Interviewer: The target is an Rrf2 family transcriptional regulator from Geovibrionaceae, possibly just one domain of it: MKLTAKTYYALVASVDLTKNYGKGPLRAASIAEKHNIPTRFLELILNELKSAGVIDSKRGAEGGFYLTDSPETITVYDLVRAIEGEITIVDCAKVSGQGECMFQEYMGGLQSTIINYFKNTTLKQLADSAKEELGVLNYVI

The starting minibinder is: GVERLIEVAAEIKERIPEVENEEEADALLDEFAEAMFEELDEAAESDDDPEEAREVMRVGTSLMDELTEEIEERLEALQ

Designer: However plausible they look, all the structures and binding effects here are computed, not measured.

Interviewer: Is the binder variant D30->G + M64->K predicted to strengthen or weaken binding?

Designer: Predicted to weaken it greatly. In the starting design, binder D30 forms a salt bridge with target R40 and touches L44, while binder M64 lies against target P38 and R40. The variant cannot be placed reliably. Removing an acid and adding a positive charge near R40 may both hurt, and glycine can loosen a helix. The start remains the incumbent, the best design so far.

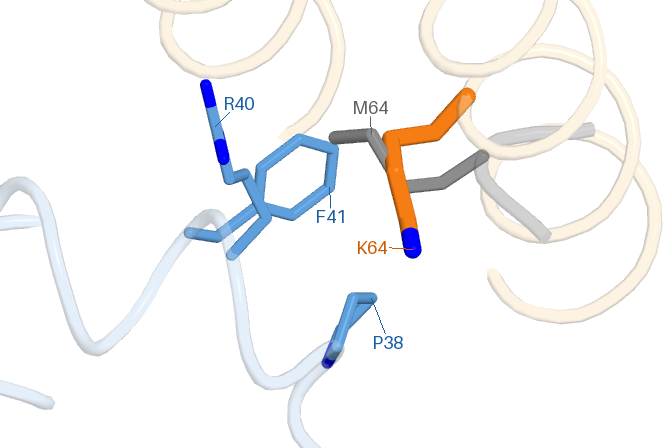
M64->K near target P38, R40 and F41, with the old side chain gray, the new one orange and target residues blue. Here and below, any dashes link polar atoms that lie close in one sampled model; the text follows the consensus of the predictions, so the two can differ.

Interviewer: Determine whether predicted binding rises after D26->F + D41->S.

Designer: No, it falls steeply, and the binding position becomes uncertain. Binder D26 pairs with target R40, and binder D41 touches target T4 and hydrogen-bonds to the backbone of A5. Phenylalanine cannot make the salt bridge, and serine may be too short for the hydrogen bond. Either could be responsible.

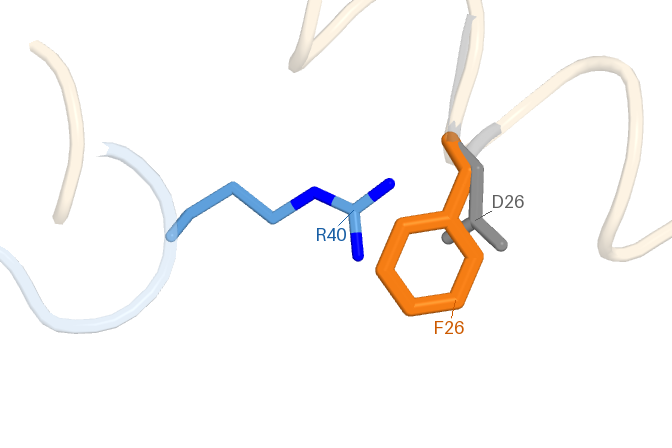
D26->F beside target R40, with the variant laid onto the earlier design's pose.

Interviewer: Briefly: L29->F + D41->L and predicted binding?

Designer: Impairs it badly, again leaving no trustworthy arrangement. Binder L29 rests against target R40, where a ring might crowd it, and leucine's side chain cannot accept the hydrogen bond from target A5. Both replacements of binder D41 accompany large setbacks, which suggests the aspartate matters, though neither comes alone.

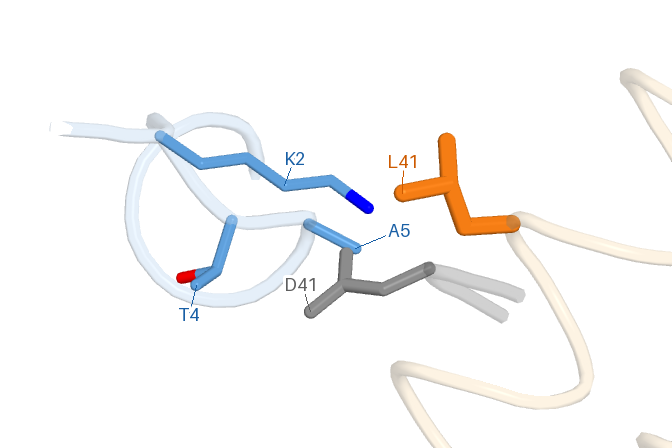
D41->L with target K2, T4 and A5.

Interviewer: What's F37->L + T68->E likely to do to binding?

Designer: Likely enhance it, and this becomes the incumbent. Binder F37, on helix 2, contacts target A5, K6, F41, L44 and I45. Leucine keeps A5, K6 and F41, gives up the others and reaches Y9. On helix 3, binder M57 shifts from target Y9 and I37 toward P38, and binder T61 loses its hold on P38. Binder T68 has no lasting contact, whereas E68 grazes target R40. A better-fitting hydrophobic side chain or an acid near the arginine could explain the gain.

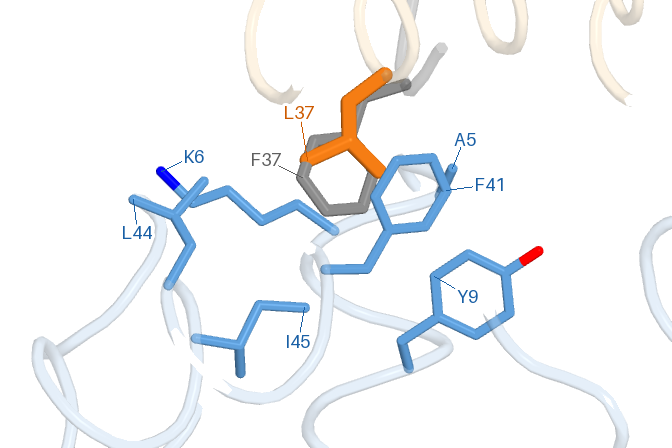
F37->L among target A5, K6, Y9, F41, L44 and I45.

Interviewer: What consequence is E34->Q + E68->F expected to have for binding?

Designer: Predicted binding becomes weaker, so the incumbent stays. Binder E34 forms a salt bridge with target K6 and leans on L44, though it also sits near the like-charged E48. Glutamine only skims K6 and L44, and binder F68 loses the faint contact with target R40. I infer that the two acids together are worth more than relief from E48.

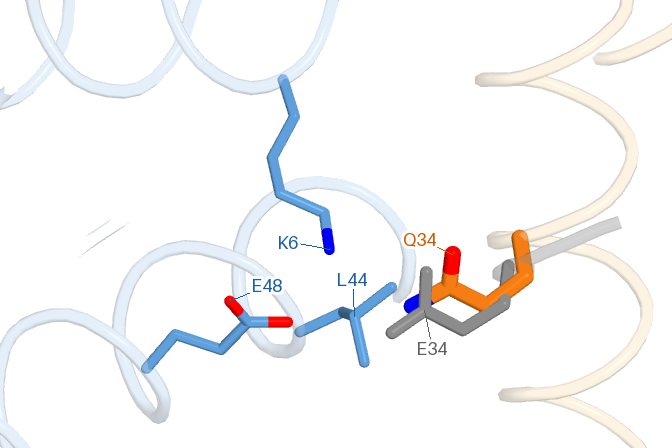
E34->Q with target K6, L44 and E48.

Interviewer: Would A53->G + M64->L be a step backward in the predictions?

Designer: No, more like standing still. Binder position 53 has no consistent target contact as alanine or glycine, and leucine at 64 rests against target R40 just as methionine does in the incumbent. Neither mutation is carried forward.

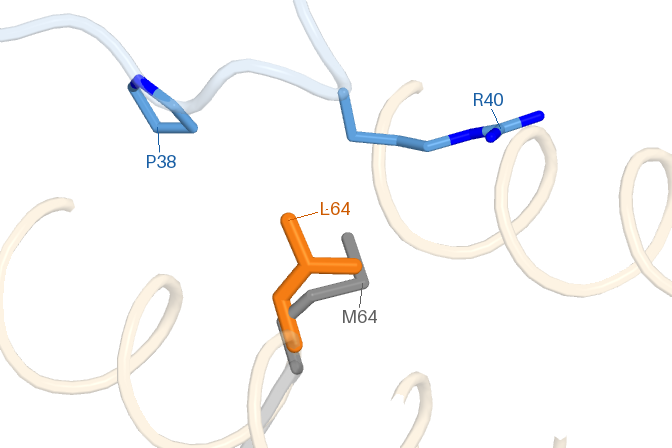
M64->L beside target P38 and R40.

Interviewer: Is A33->I + T61->A predicted to strengthen or weaken binding?

Designer: Predicted to strengthen it, and both mutations are kept. Binder A33 reaches only target F41, while isoleucine spans R40, F41 and L44, plausibly filling spare space. Binder T61 only brushes target P38, but the smaller alanine settles against it. Binder M57 returns from P38 to target Y9 and I37, although binder E34 loses L44 and L37 loses Y9. Growing one side chain while trimming another may seat the helices better, but I can't divide the credit.

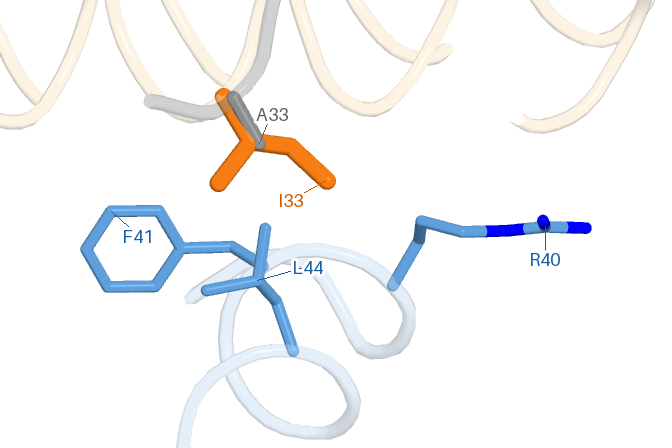
A33->I against target R40, F41 and L44.

Interviewer: Determine whether binding is expected to rise after L29->V + L37->A.

Designer: No, it is expected to fall sharply. Valine at binder 29 still meets target R40, but alanine at 37 keeps only K6, losing A5 and F41. Binder M36 also slips from target F41 to P38, binder D30 leaves L44, and binder M64 leaves R40. A gap in the hydrophobic center seems the likelier cause, though valine may contribute.

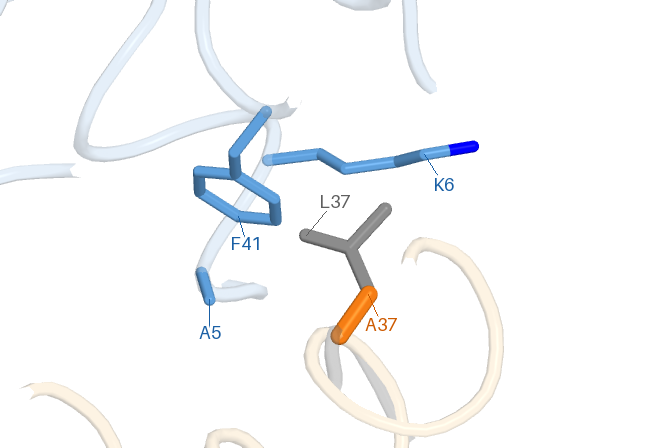
L37->A with target A5, K6 and F41.

Interviewer: Briefly: E42->R + M64->L and modelled binding?

Designer: Improves it, giving a new incumbent. Binder position 42 has no stable target contact before or after. M64 here touches target P38 and R40, leucine keeps just P38, and binder E34 regains target L44. The contacts don't readily explain the gain. M64->L makes no clear difference when paired with A53->G, so the partner mutation or the newer background may matter.

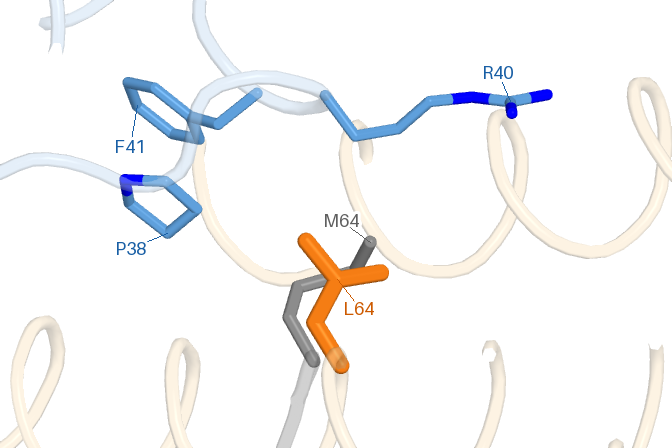
M64->L near target P38, R40 and F41.

Interviewer: What's D47->P + E69->N likely to do to binding?

Designer: Likely nothing. Binder 47 lies in a loop and 69 on helix 3, and neither engages the target in either form. Target R40 gains a backbone hydrogen bond involving binder D26 and a salt bridge with binder D30, but no clear predicted benefit follows, so the incumbent stands.

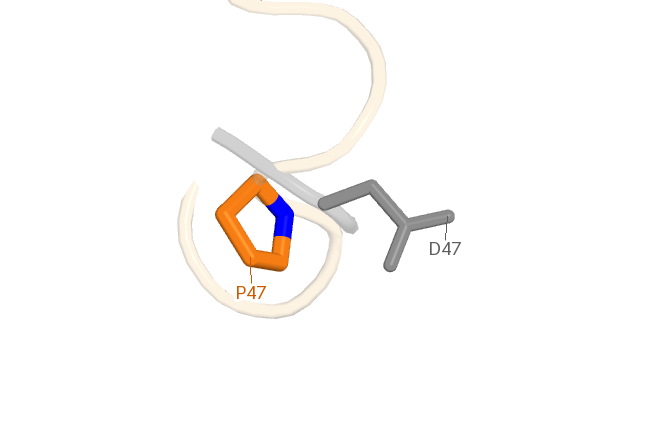
D47->P, with no target residue close enough to be drawn.

Interviewer: What predicted consequence does I33->K + M36->R have for binding?

Designer: Binding is predicted to become much weaker, with no dependable placement on the target. In the incumbent, binder I33 covers target R40, F41 and L44, and binder M36 also touches F41. Putting positive charges on that largely hydrophobic patch, next to an arginine, probably adds both repulsion and the cost of shedding water.

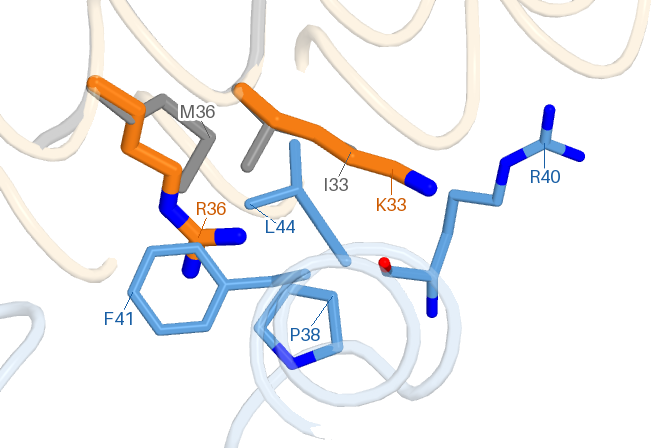
I33->K + M36->R near target P38, R40, F41 and L44, with the variant laid onto the earlier design's pose.

Interviewer: Would R54->K + E55->R be a predicted step backward?

Designer: No, it stays about level and isn't adopted. Neither original binder residue holds on to the target. K54 just brushes target L137, near the end of the chain, and R55 stays clear. The salt bridge between binder D30 and target R40 shows up again without an evident payoff.

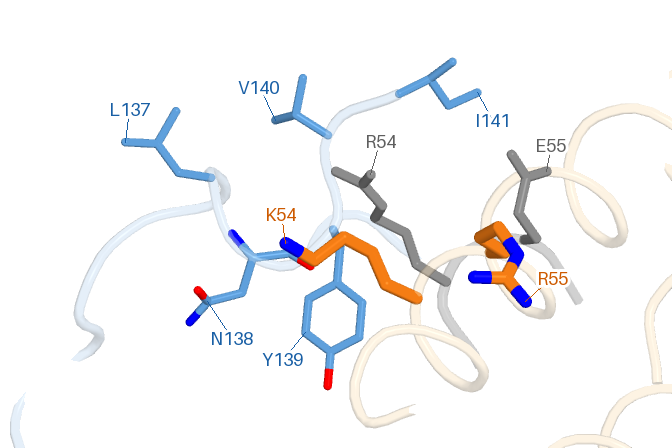
R54->K + E55->R near target L137, N138, Y139, V140 and I141.

Interviewer: Is E38->V + E70->M predicted to strengthen or weaken binding?

Designer: Neither; predicted binding stays about the same, and so does the incumbent. Both binder positions lack regular target contact before and after, so the new hydrophobic side chains presumably have nothing on the target to cover.

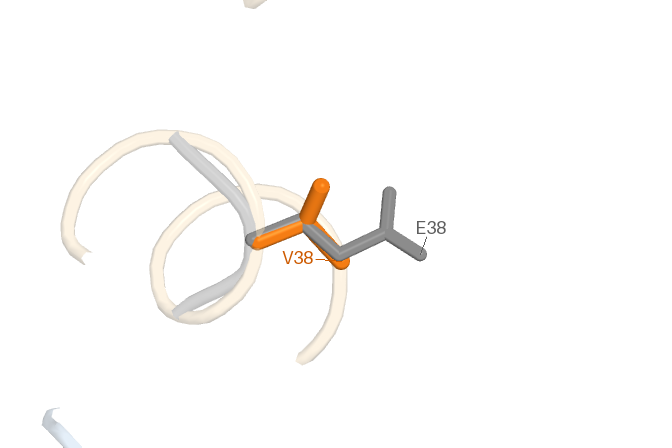
E38->V, with no target residue near enough to be shown.

Interviewer: Determine whether computed binding rises after M36->A + L37->I.

Designer: No, it drops a long way. Alanine at binder 36 loses methionine's contact with target F41, and isoleucine at 37 keeps K6 but loses A5 and F41. Binder L40 also comes off F41, M57 off target Y9, and A61 off target P38. Isoleucine is leucine's size but branches nearer the backbone, so shape may count here, although the loss of M36 could also explain the decline.

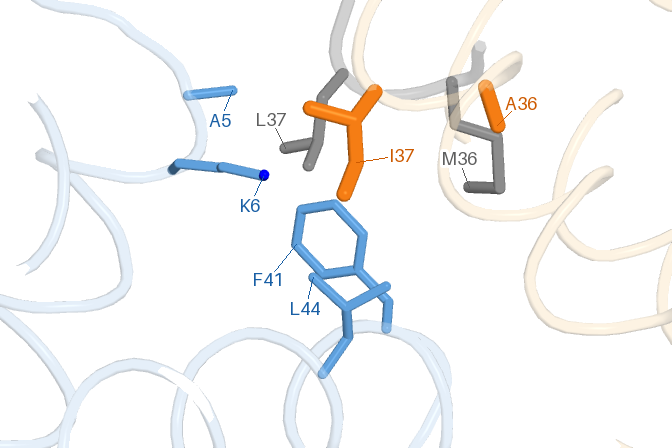
L37->I + M36->A with target A5, K6, F41 and L44.

Interviewer: Briefly: R54->F + L64->Y and expected binding?

Designer: Impairs it severely, despite new contacts. Binder F54 reaches target V136, and Y64 touches target R40 as well as leucine's partner P38. Binder D30 pairs with R40, and M36 meets P38. However, binder D30 and I33 both lose target L44, and the salt bridge from binder E34 to target K6 breaks. The bulky rings may tilt helix 2 away from its better position.

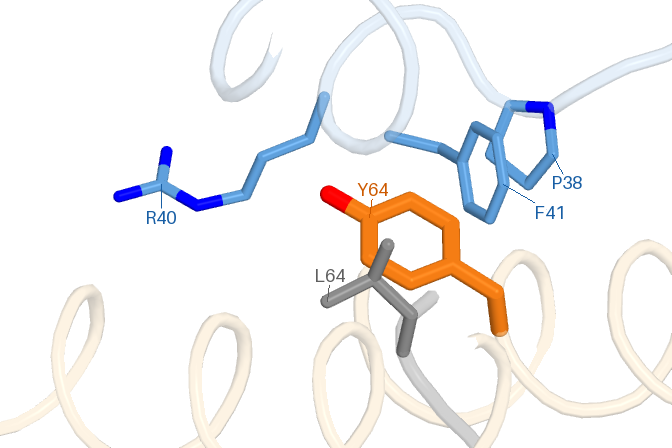
L64->Y beside target P38, R40 and F41.

Interviewer: What's D30->A + L64->F likely to do to binding?

Designer: Likely diminish it greatly. Alanine at binder 30 loses the aspartate's contact with target L44, phenylalanine at 64 trades target P38 for R40, and binder L29 lets go of R40. Both aromatic replacements at 64 accompany large predicted losses, hinting at limited room, but so do both replacements of D30, and none is isolated.

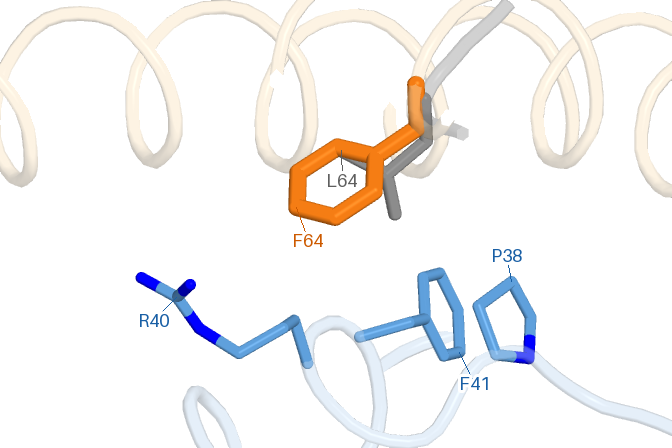
L64->F near target P38, R40 and F41.

Interviewer: What consequence does E51->P + R54->K have for predicted binding?

Designer: Essentially none. These helix 3 positions of the binder make no persistent target contact either way. The extra polar links from binder D26 and D30 to target R40 reappear, once more without a clear gain, and the incumbent is kept.

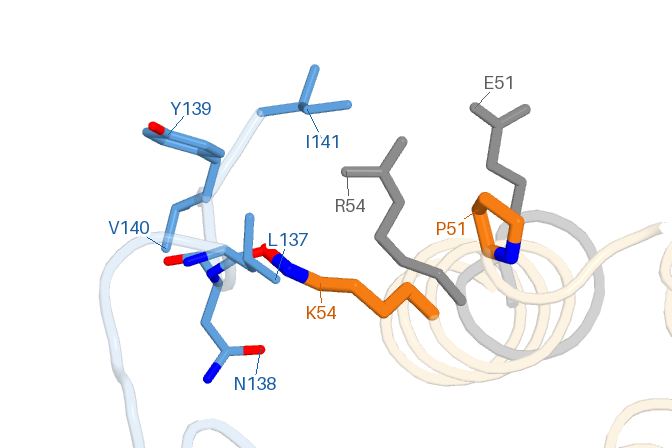
R54->K + E51->P with target L137, N138, Y139, V140 and I141.

Interviewer: Which design comes out best overall?

Designer: The one carrying A33->I + F37->L + E42->R + T61->A + M64->L + T68->E. It is predicted to bind far better than the start, with a confidently modelled interface: GVERLIEVAAEIKERIPEVENEEEADALLDEFIEAMLEELDRAAESDDDPEEAREVMRVGASLLDELEEEIEERLEALQ

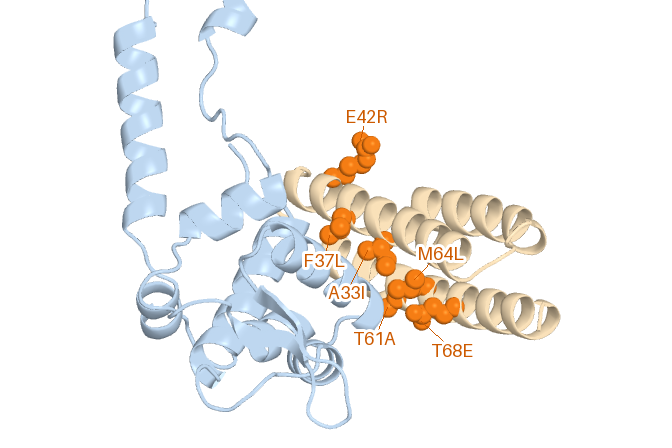
The whole final complex, with the target pale blue, the binder pale orange and side chains that differ from the start as orange spheres.

Interviewer: What does this target want from a binder?

Designer: The predictions favor a snug hydrophobic cover over target F41, supplied by binder I33, M36, L37 and L40 on helix 2 and M57 on helix 3. I33 extends that cover to target R40 and L44, L37 and L40 to A5, and M57 to Y9 and I37. Binder L29 rests on target R40, while small A61 and nonaromatic L64 suit target P38.

Around that center, they favor acids on the binder: D26 for target R40, E34 for K6, E45 for K2, D41 for the backbone of A5, and D30 near R40 and L44.

They argue against positive charges at binder 33 and 36, alanine at 36 or 37, isoleucine at 37, lysine or rings at 64, and stripping away those acids. Mutations confined to positions off the interface mostly change little. Since every variant pairs two mutations, each preference for a single position remains an inference.